# Side-chain chemistry at the interface of a minibinder with NHR-217

A helical surface that mixes hydrocarbon with charged and hydroxyl groups poses a double problem: a binder must cover the nonpolar side chains without stripping water from polar groups that it cannot partner. The site examined here, on the ligand-binding domain of the Caenorhabditis elegans nuclear hormone receptor NHR-217, was such a surface. All structures and outcomes below were computed, and no binding was measured.

Target sequence: ILKVSNSSLFKFYLNQVEKAVKLRQKNTLTIKTNAELLKIVATQQELALEACRTCPGMDLLDKEDRKVVQKYFVFSNVWIESTWLYSLAKEHLETENNLNFDINLKKFIEQVKSTLLFSFSQFKLNIFELAAFKAICIWKLIYHETSRAMKIIAQEHYDGVASALRNYYETHTSMDHSEIAIRIGEITLLVVSIFQLYHDMAKLYVQIGIPF

Starting minibinder, 94 residues: SILDSLIDEIIEIVKKFGYKETLKRVLKLFEELLGKPVNIEKVVKEAGELKTVADVVRASVDFMKKQGLGFLFTEEEMEIIDNDLDKYVEKMLS

The two are predicted to dock like this:
Amino acid sequence: ILKVSNSSLFKFYLNQVEKAVKLRQKNTLTIKTNAELLKIVATQQELALEACRTCPGMDLLDKEDRKVVQKYFVFSNVWIESTWLYSLAKEHLETENNLNFDINLKKFIEQVKSTLLFSFSQFKLNIFELAAFKAICIWKLIYHETSRAMKIIAQEHYDGVASALRNYYETHTSMDHSEIAIRIGEITLLVVSIFQLYHDMAKLYVQIGIPF
Amino acid sequence: SILDSLIDEIIEIVKKFGYKETLKRVLKLFEELLGKPVNIEKVVKEAGELKTVADVVRASVDFMKKQGLGFLFTEEEMEIIDNDLDKYVEKMLS
Repeated sequence: ILKVSNSSLFKFYLNQVEKAVKLRQKNTLTIKTNAELLKIVATQQELALEACRTCPGMDLLDKEDRKVVQKYFVFSNVWIESTWLYSLAKEHLETENNLNFDINLKKFIEQVKSTLLFSFSQFKLNIFELAAFKAICIWKLIYHETSRAMKIIAQEHYDGVASALRNYYETHTSMDHSEIAIRIGEITLLVVSIFQLYHDMAKLYVQIGIPF
Repeated sequence: SILDSLIDEIIEIVKKFGYKETLKRVLKLFEELLGKPVNIEKVVKEAGELKTVADVVRASVDFMKKQGLGFLFTEEEMEIIDNDLDKYVEKMLS
């Protein structure tokens, strides 16, 4: 239905993650103010629009469904990729400031650090695995909020990316069948760390006035 | 599907450690992912006797539902879990 091979679908997500690695912007987990967050969100909204123009299957969705997909790409760009990049850093600057740090923003960033950052530190995803995880997160989060057409597209993305990830392990690693099954299961279940964050992010954005 | 991924993972862990230990390991993974303690021994006790891969999958999914994570499964996957899990797992094992 997406009219692309699983390899091409996976490459789409890999390209999106590679763009995040090359982008010179302040890491979301280092910000202290709502204005800094708003600026990051605005930048990532523009990149999400471009991602959606090239995302397989977008031509099959109506305008409202495409807007929903864009929201999840923004969420991923702002919080998933940034947290992964943060997990790769060997030193993290402690930037404590009690006067100007919004308490709700601070609490949310601490939540990201104690859940998603902790998970990335434990599982140590490479960039190929992160690309697959991005797709899994977007389409699993979206599945229950959308039309039947969107559910079909979401499942096709999920299935295609899962198949491509298995093929990646089979062709680029020495992992045996058991190791591959266990690793894919672990990466798939990492989405558990994301679900609560998405809902808490939505609450935060209402609290601090970020359009969402 | 996430059901297939979960079943595949459980199959491989059961081969190494058996049914009860596999459930403990799955619950330990969820403890890490949720960032909060899980009373693993209580969940294992409530699951009762585990004699098949399907028993471990069912106990794992029941735990996920209690944590509010049922949304991860499609309607089709939930139908399989509720009505056809033993047959479905047997097919995957063959």

Helix 1 of the binder lay along target residues Y158, R166, I182 and T188, while helix 2 covered the target's F123, L189 and V192. A later loop and the start of helix 5 reached the target's Y143, H144 and K151. Each step mutated the binder and was judged against the parent sequence, meaning the best design up to that point.

## 1. T74->I

T74->I had essentially no effect on predicted binding. Threonine in this binder loop rested against target Y143, and isoleucine did the same, which suggested that the hydroxyl was dispensable. The starting design remained the parent sequence.

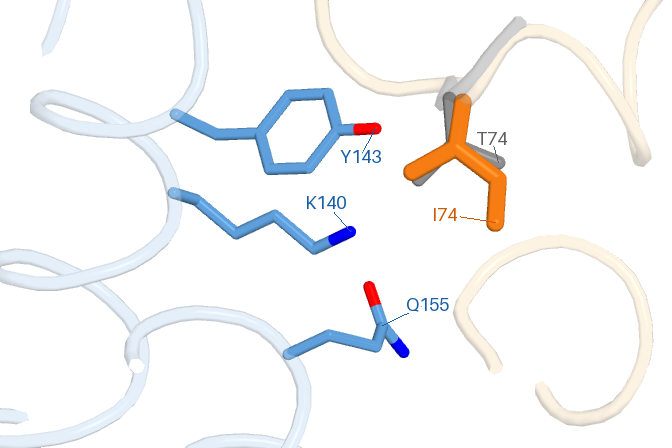
T74->I beside target K140, Y143 and Q155, with the old side chain in gray, the new one in orange and target residues in blue. Each close-up shows one of several predicted models, with close polar atoms joined by dashes; the description keeps to bonds found in a majority of the models.

## 2. E75->D

What E75->D did, in essence, was leave modelled binding as it was. The helix 5 glutamate had formed a hydrogen bond with target Y143 and a salt bridge with target K151, whereas the shorter aspartate only grazed Y143. These polar contacts apparently contributed little. Glutamate was retained.

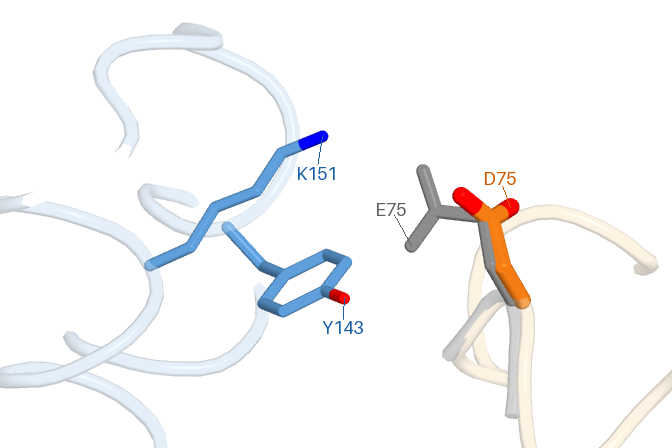
E75->D with target Y143 and K151.

## 3. D8->N

The D8->N variant roughly matched the parent sequence in the prediction. Neutralizing this helix 1 residue removed its salt bridge to target R166, leaving only marginal contact with R166 and target A181. The ion pair therefore seemed expendable, but the mutation was not kept.

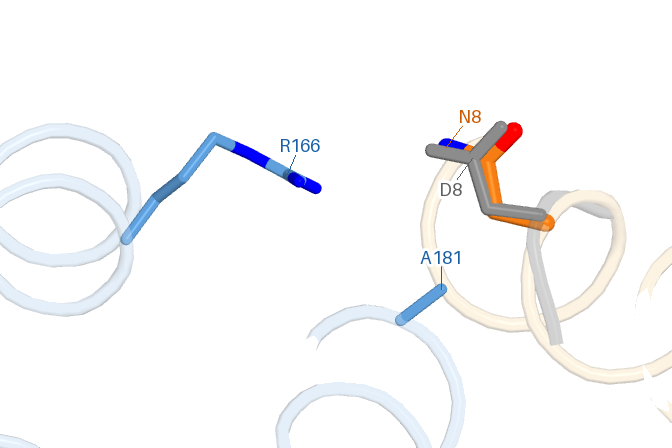
D8->N with target R166 and A181.

## 4. I2->Y

I2->Y was predicted to be favorable for binding. Near the start of helix 1, isoleucine had lain against target K140 and T188, with its backbone hydrogen-bonded to target Y158. Tyrosine preserved that packing, met Y158 with its side chain in place of the backbone bond, and donated a hydrogen bond to the backbone of T188. The gain may have come from fuller occupation of the site or from removing a β-branched residue that fitted it less well. I2->Y entered the parent sequence.

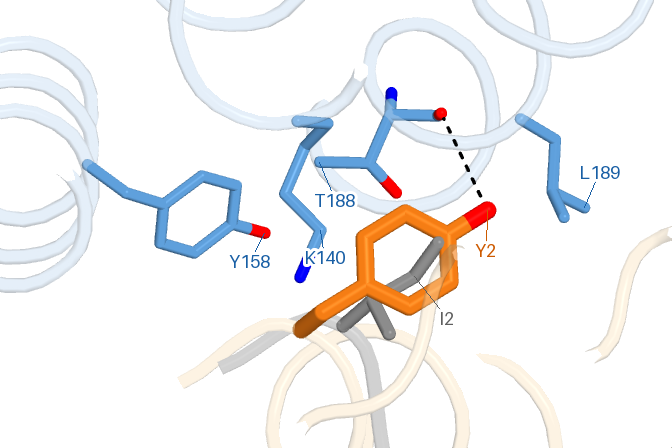
I2->Y with target K140, Y158, T188 and L189.

## 5. E12->W

The effect of E12->W was to reduce predicted binding sharply. Glutamate in helix 1 had packed against target S178 and I182 and accepted a hydrogen bond from S178. Tryptophan spread further, onto target H177 and A181, but gave up that bond, and binder L33 lost its backbone bond to target S193. Wider coverage apparently could not replace a well-placed polar group, and the mutation was discarded.

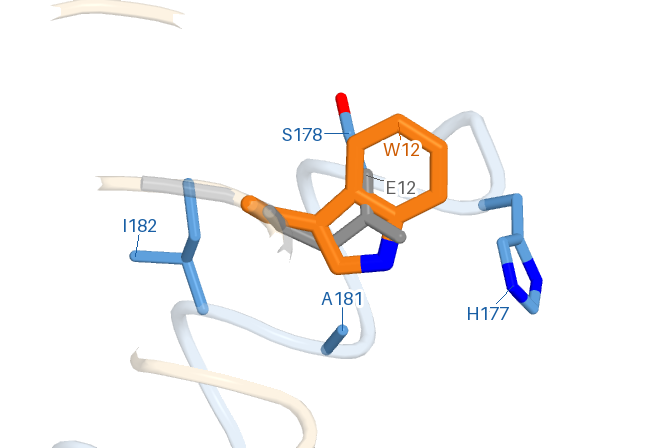
E12->W with target H177, S178, A181 and I182.

## 6. V38->I + F73->L + E75->D

The set V38->I + F73->L + E75->D fell far below the parent sequence in computed binding. Binder loop position 38 had no stable target contact before or after, and loop position 73 kept its backbone hydrogen bond to target H144. Aspartate at position 75 again forfeited the bonds to target Y143 and K151, a loss tolerated in step 2. Contacts also shifted along helix 1, but none of this clearly explained so large a decline or singled out one mutation. The set was dropped.

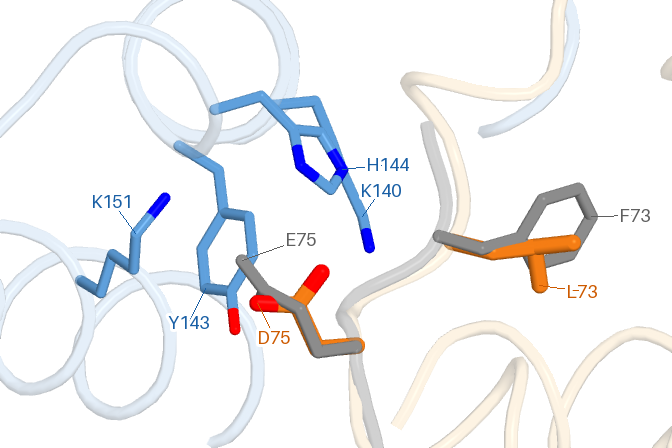
F73->L and E75->D with target K140, Y143, H144 and K151.

## 7. L33->H

L33->H had no appreciable effect on expected binding. Leucine in helix 2 had contacted target L189, L190 and V192 and made a backbone hydrogen bond to target S193. Histidine kept all of these, reached target F123 and hydrogen-bonded to target S119, while binder L29 lost contact with L189. The new bond may only have repaid the cost of desolvating a polar ring. The parent sequence was unchanged.

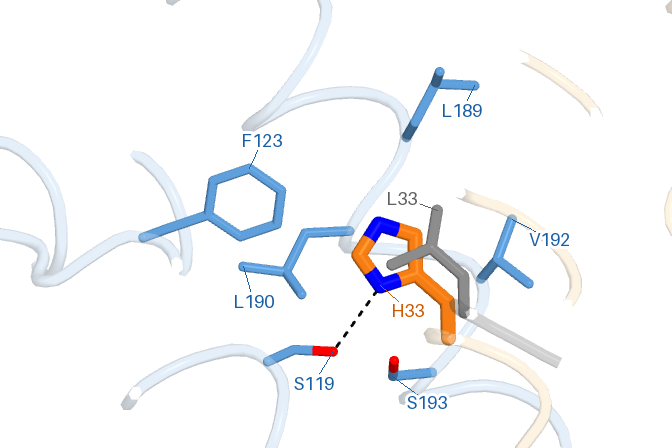
L33->H with target S119, F123, L189, L190, V192 and S193.

## 8. D8->M + K16->H + F73->T

Together, D8->M + K16->H + F73->T greatly weakened modelled binding. In helix 1, methionine exchanged the salt bridge with target R166 for packing against target S178 and A181, and histidine lost the lysine's faint contact with target S178 and I182. In the loop, threonine no longer made the backbone hydrogen bond to target H144, although binder G70 gained one. Binder Y2 also lost its contacts with target K140 and Y158 and its bond to target T188. The spread of changes suggested altered seating of the binder, attributable to no single mutation. None was kept.

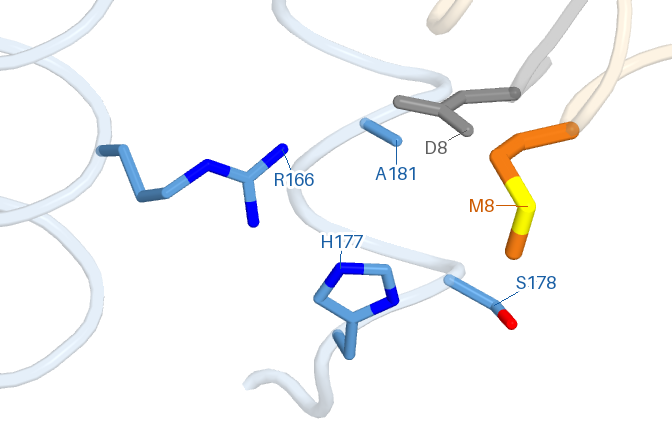
D8->M with target R166, H177, S178 and A181.

## 9. F30->I

The F30->I variant slightly underperformed the parent sequence in the prediction. The phenyl ring on helix 2 had covered target L189 and V192, whereas isoleucine scarcely reached V192. A shorter side chain probably left this nonpolar patch less well covered, so phenylalanine stayed.

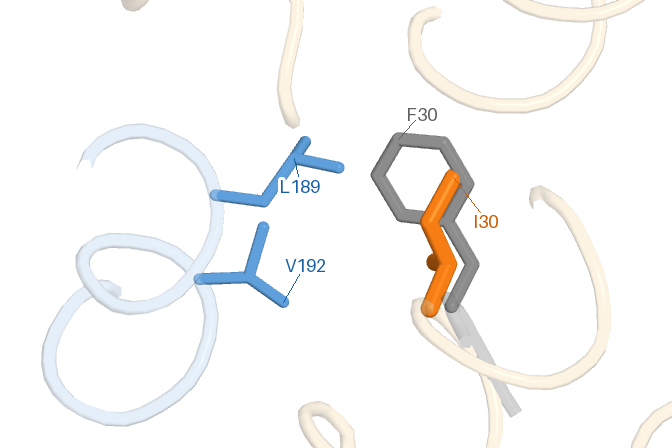
F30->I with target L189 and V192.

## 10. F30->Y

F30->Y was computed to be strongly unfavorable. Tyrosine still met target L189 but lost target V192, and contacts in helix 1 shifted, with binder E9 leaving target I182. Since the two side chains differ only by a hydroxyl, that group plausibly lacked room or a polar partner and displaced the ring. Phenylalanine was again retained.

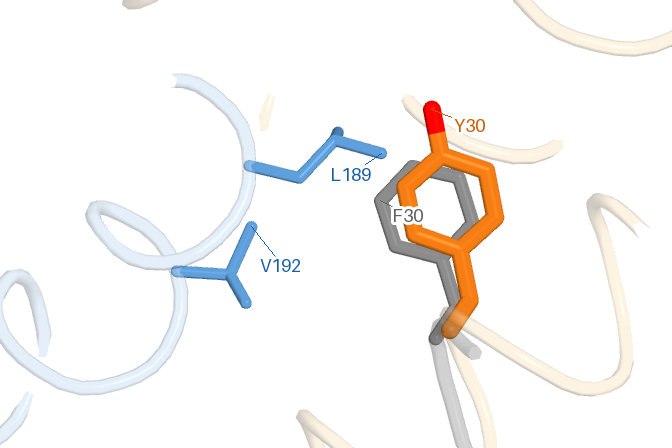
F30->Y with target L189 and V192.

## 11. L33->N

What L33->N did was raise predicted binding slightly. Asparagine kept leucine's packing against target L190 and V192 and the backbone bond to target S193. It replaced packing against target L189 with a hydrogen bond to that residue's backbone, and also bonded to target S119. Histidine had reached S119 without benefit, so the small advantage may have reflected the compact amide's ability to engage the backbone as well. L33->N joined I2->Y in the parent sequence.

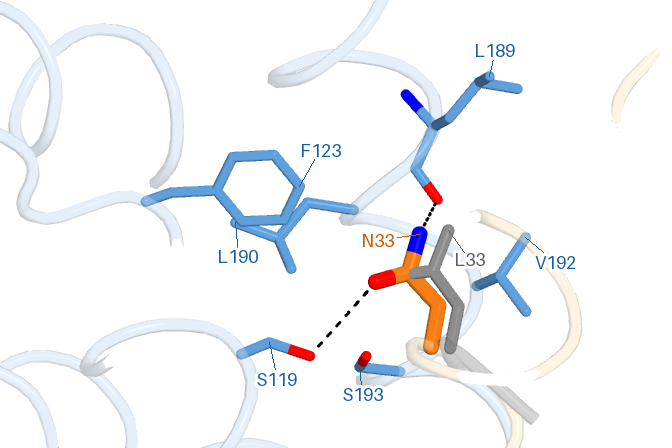
L33->N with target S119, F123, L189, L190, V192 and S193.

## 12. S5->D + E9->S + F71->I

The set S5->D + E9->S + F71->I outperformed the parent sequence by a wide predicted margin. In helix 1, serine at position 5 had simply rested on target T188. Aspartate instead lay against target Y158 and I184, hydrogen-bonded to Y158 and took over the salt bridge to target R166 from binder D8. Glutamate at position 9 had contacted target I182 and G185 while sitting near the like charge of target E186, and serine removed that pairing along with most of the packing. In the loop, isoleucine preserved phenylalanine's contacts with target H144 and F195.

Better charge matching along helix 1 was a reasonable explanation, although no variant separated the contributions. All three mutations were carried forward.

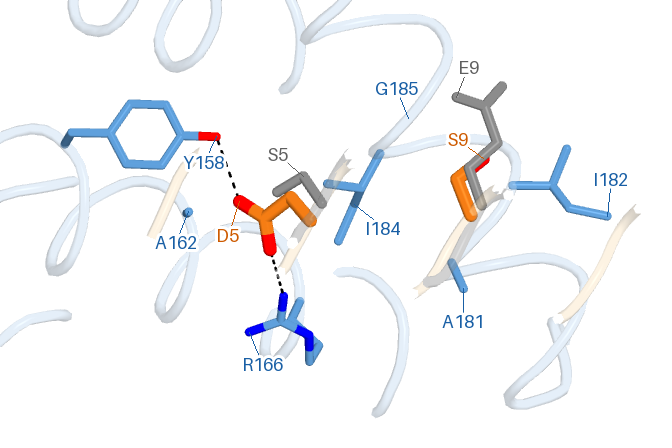
S5->D and E9->S with target Y158, A162, R166, A181, I182, I184 and G185.

## 13. Y2->L

Y2->L was about neutral for modelled binding. Leucine still packed against target K140 and T188, but lacked tyrosine's contact with target Y158 and its hydrogen bond to the T188 backbone. Neither seemed essential in this background, so the gain in step 4 may have owed more to side-chain shape than to the hydroxyl. Tyrosine remained.

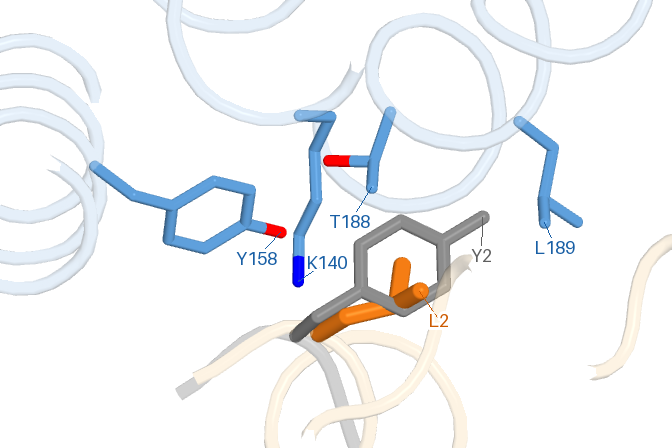
Y2->L with target K140, Y158, T188 and L189.

## 14. E32->Q

E32->Q left predicted binding much as it was. The helix 2 glutamate had leaned on target F118, and glutamine kept that contact while adding target Q122. Charge appeared unimportant here, and the mutation was not adopted.

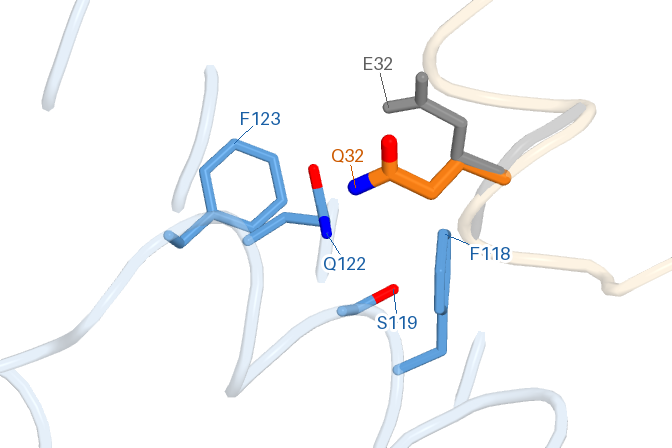
E32->Q with target F118, S119, Q122 and F123.

## The best design and the preferences of the site

The best design carried I2->Y + S5->D + E9->S + L33->N + F71->I. It was predicted to bind far better than the start, and its interface was modelled with confidence.

Final sequence: SYLDDLIDSIIEIVKKFGYKETLKRVLKLFEENLGKPVNIEKVVKEAGELKTVADVVRASVDFMKKQGLGILFTEEEMEIIDNDLDKYVEKMLS

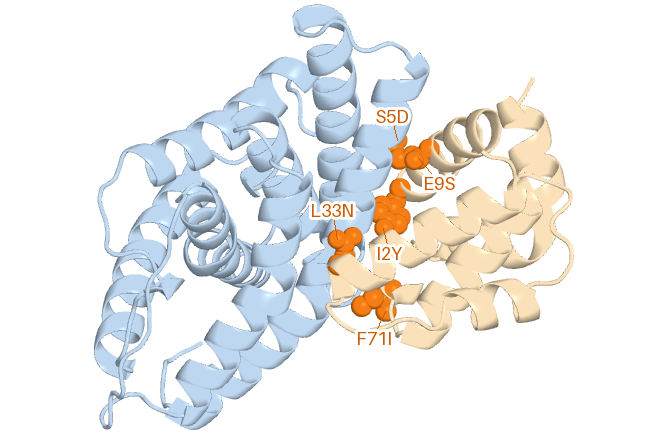
The final complex, with the target in pale blue, the binder in pale orange and side chains that differ from the start as orange spheres.

Along binder helix 1, the predictions favored tyrosine at position 2 against target K140 and T188, with leucine serving about equally. They also favored, as a set, aspartate at 5 facing target Y158 and R166, a small neutral residue at 9 near target E186, and isoleucine at loop position 71 against target H144 and F195. On helix 2, they preferred phenylalanine at 30 over the target's L189 and V192 and, more mildly, asparagine at 33 bridging target S119 and the L189 backbone.

Binder positions 8, 32, 74 and 75 tolerated conservative single mutations. The predictions argued strongly against replacing binder E12, the partner of target S178, with bulky tryptophan, and against adding a hydroxyl at position 30, where a shorter side chain cost only a little. Both sets that replaced binder F73 fared very poorly, so keeping it was the cautious choice, although its own role was never isolated.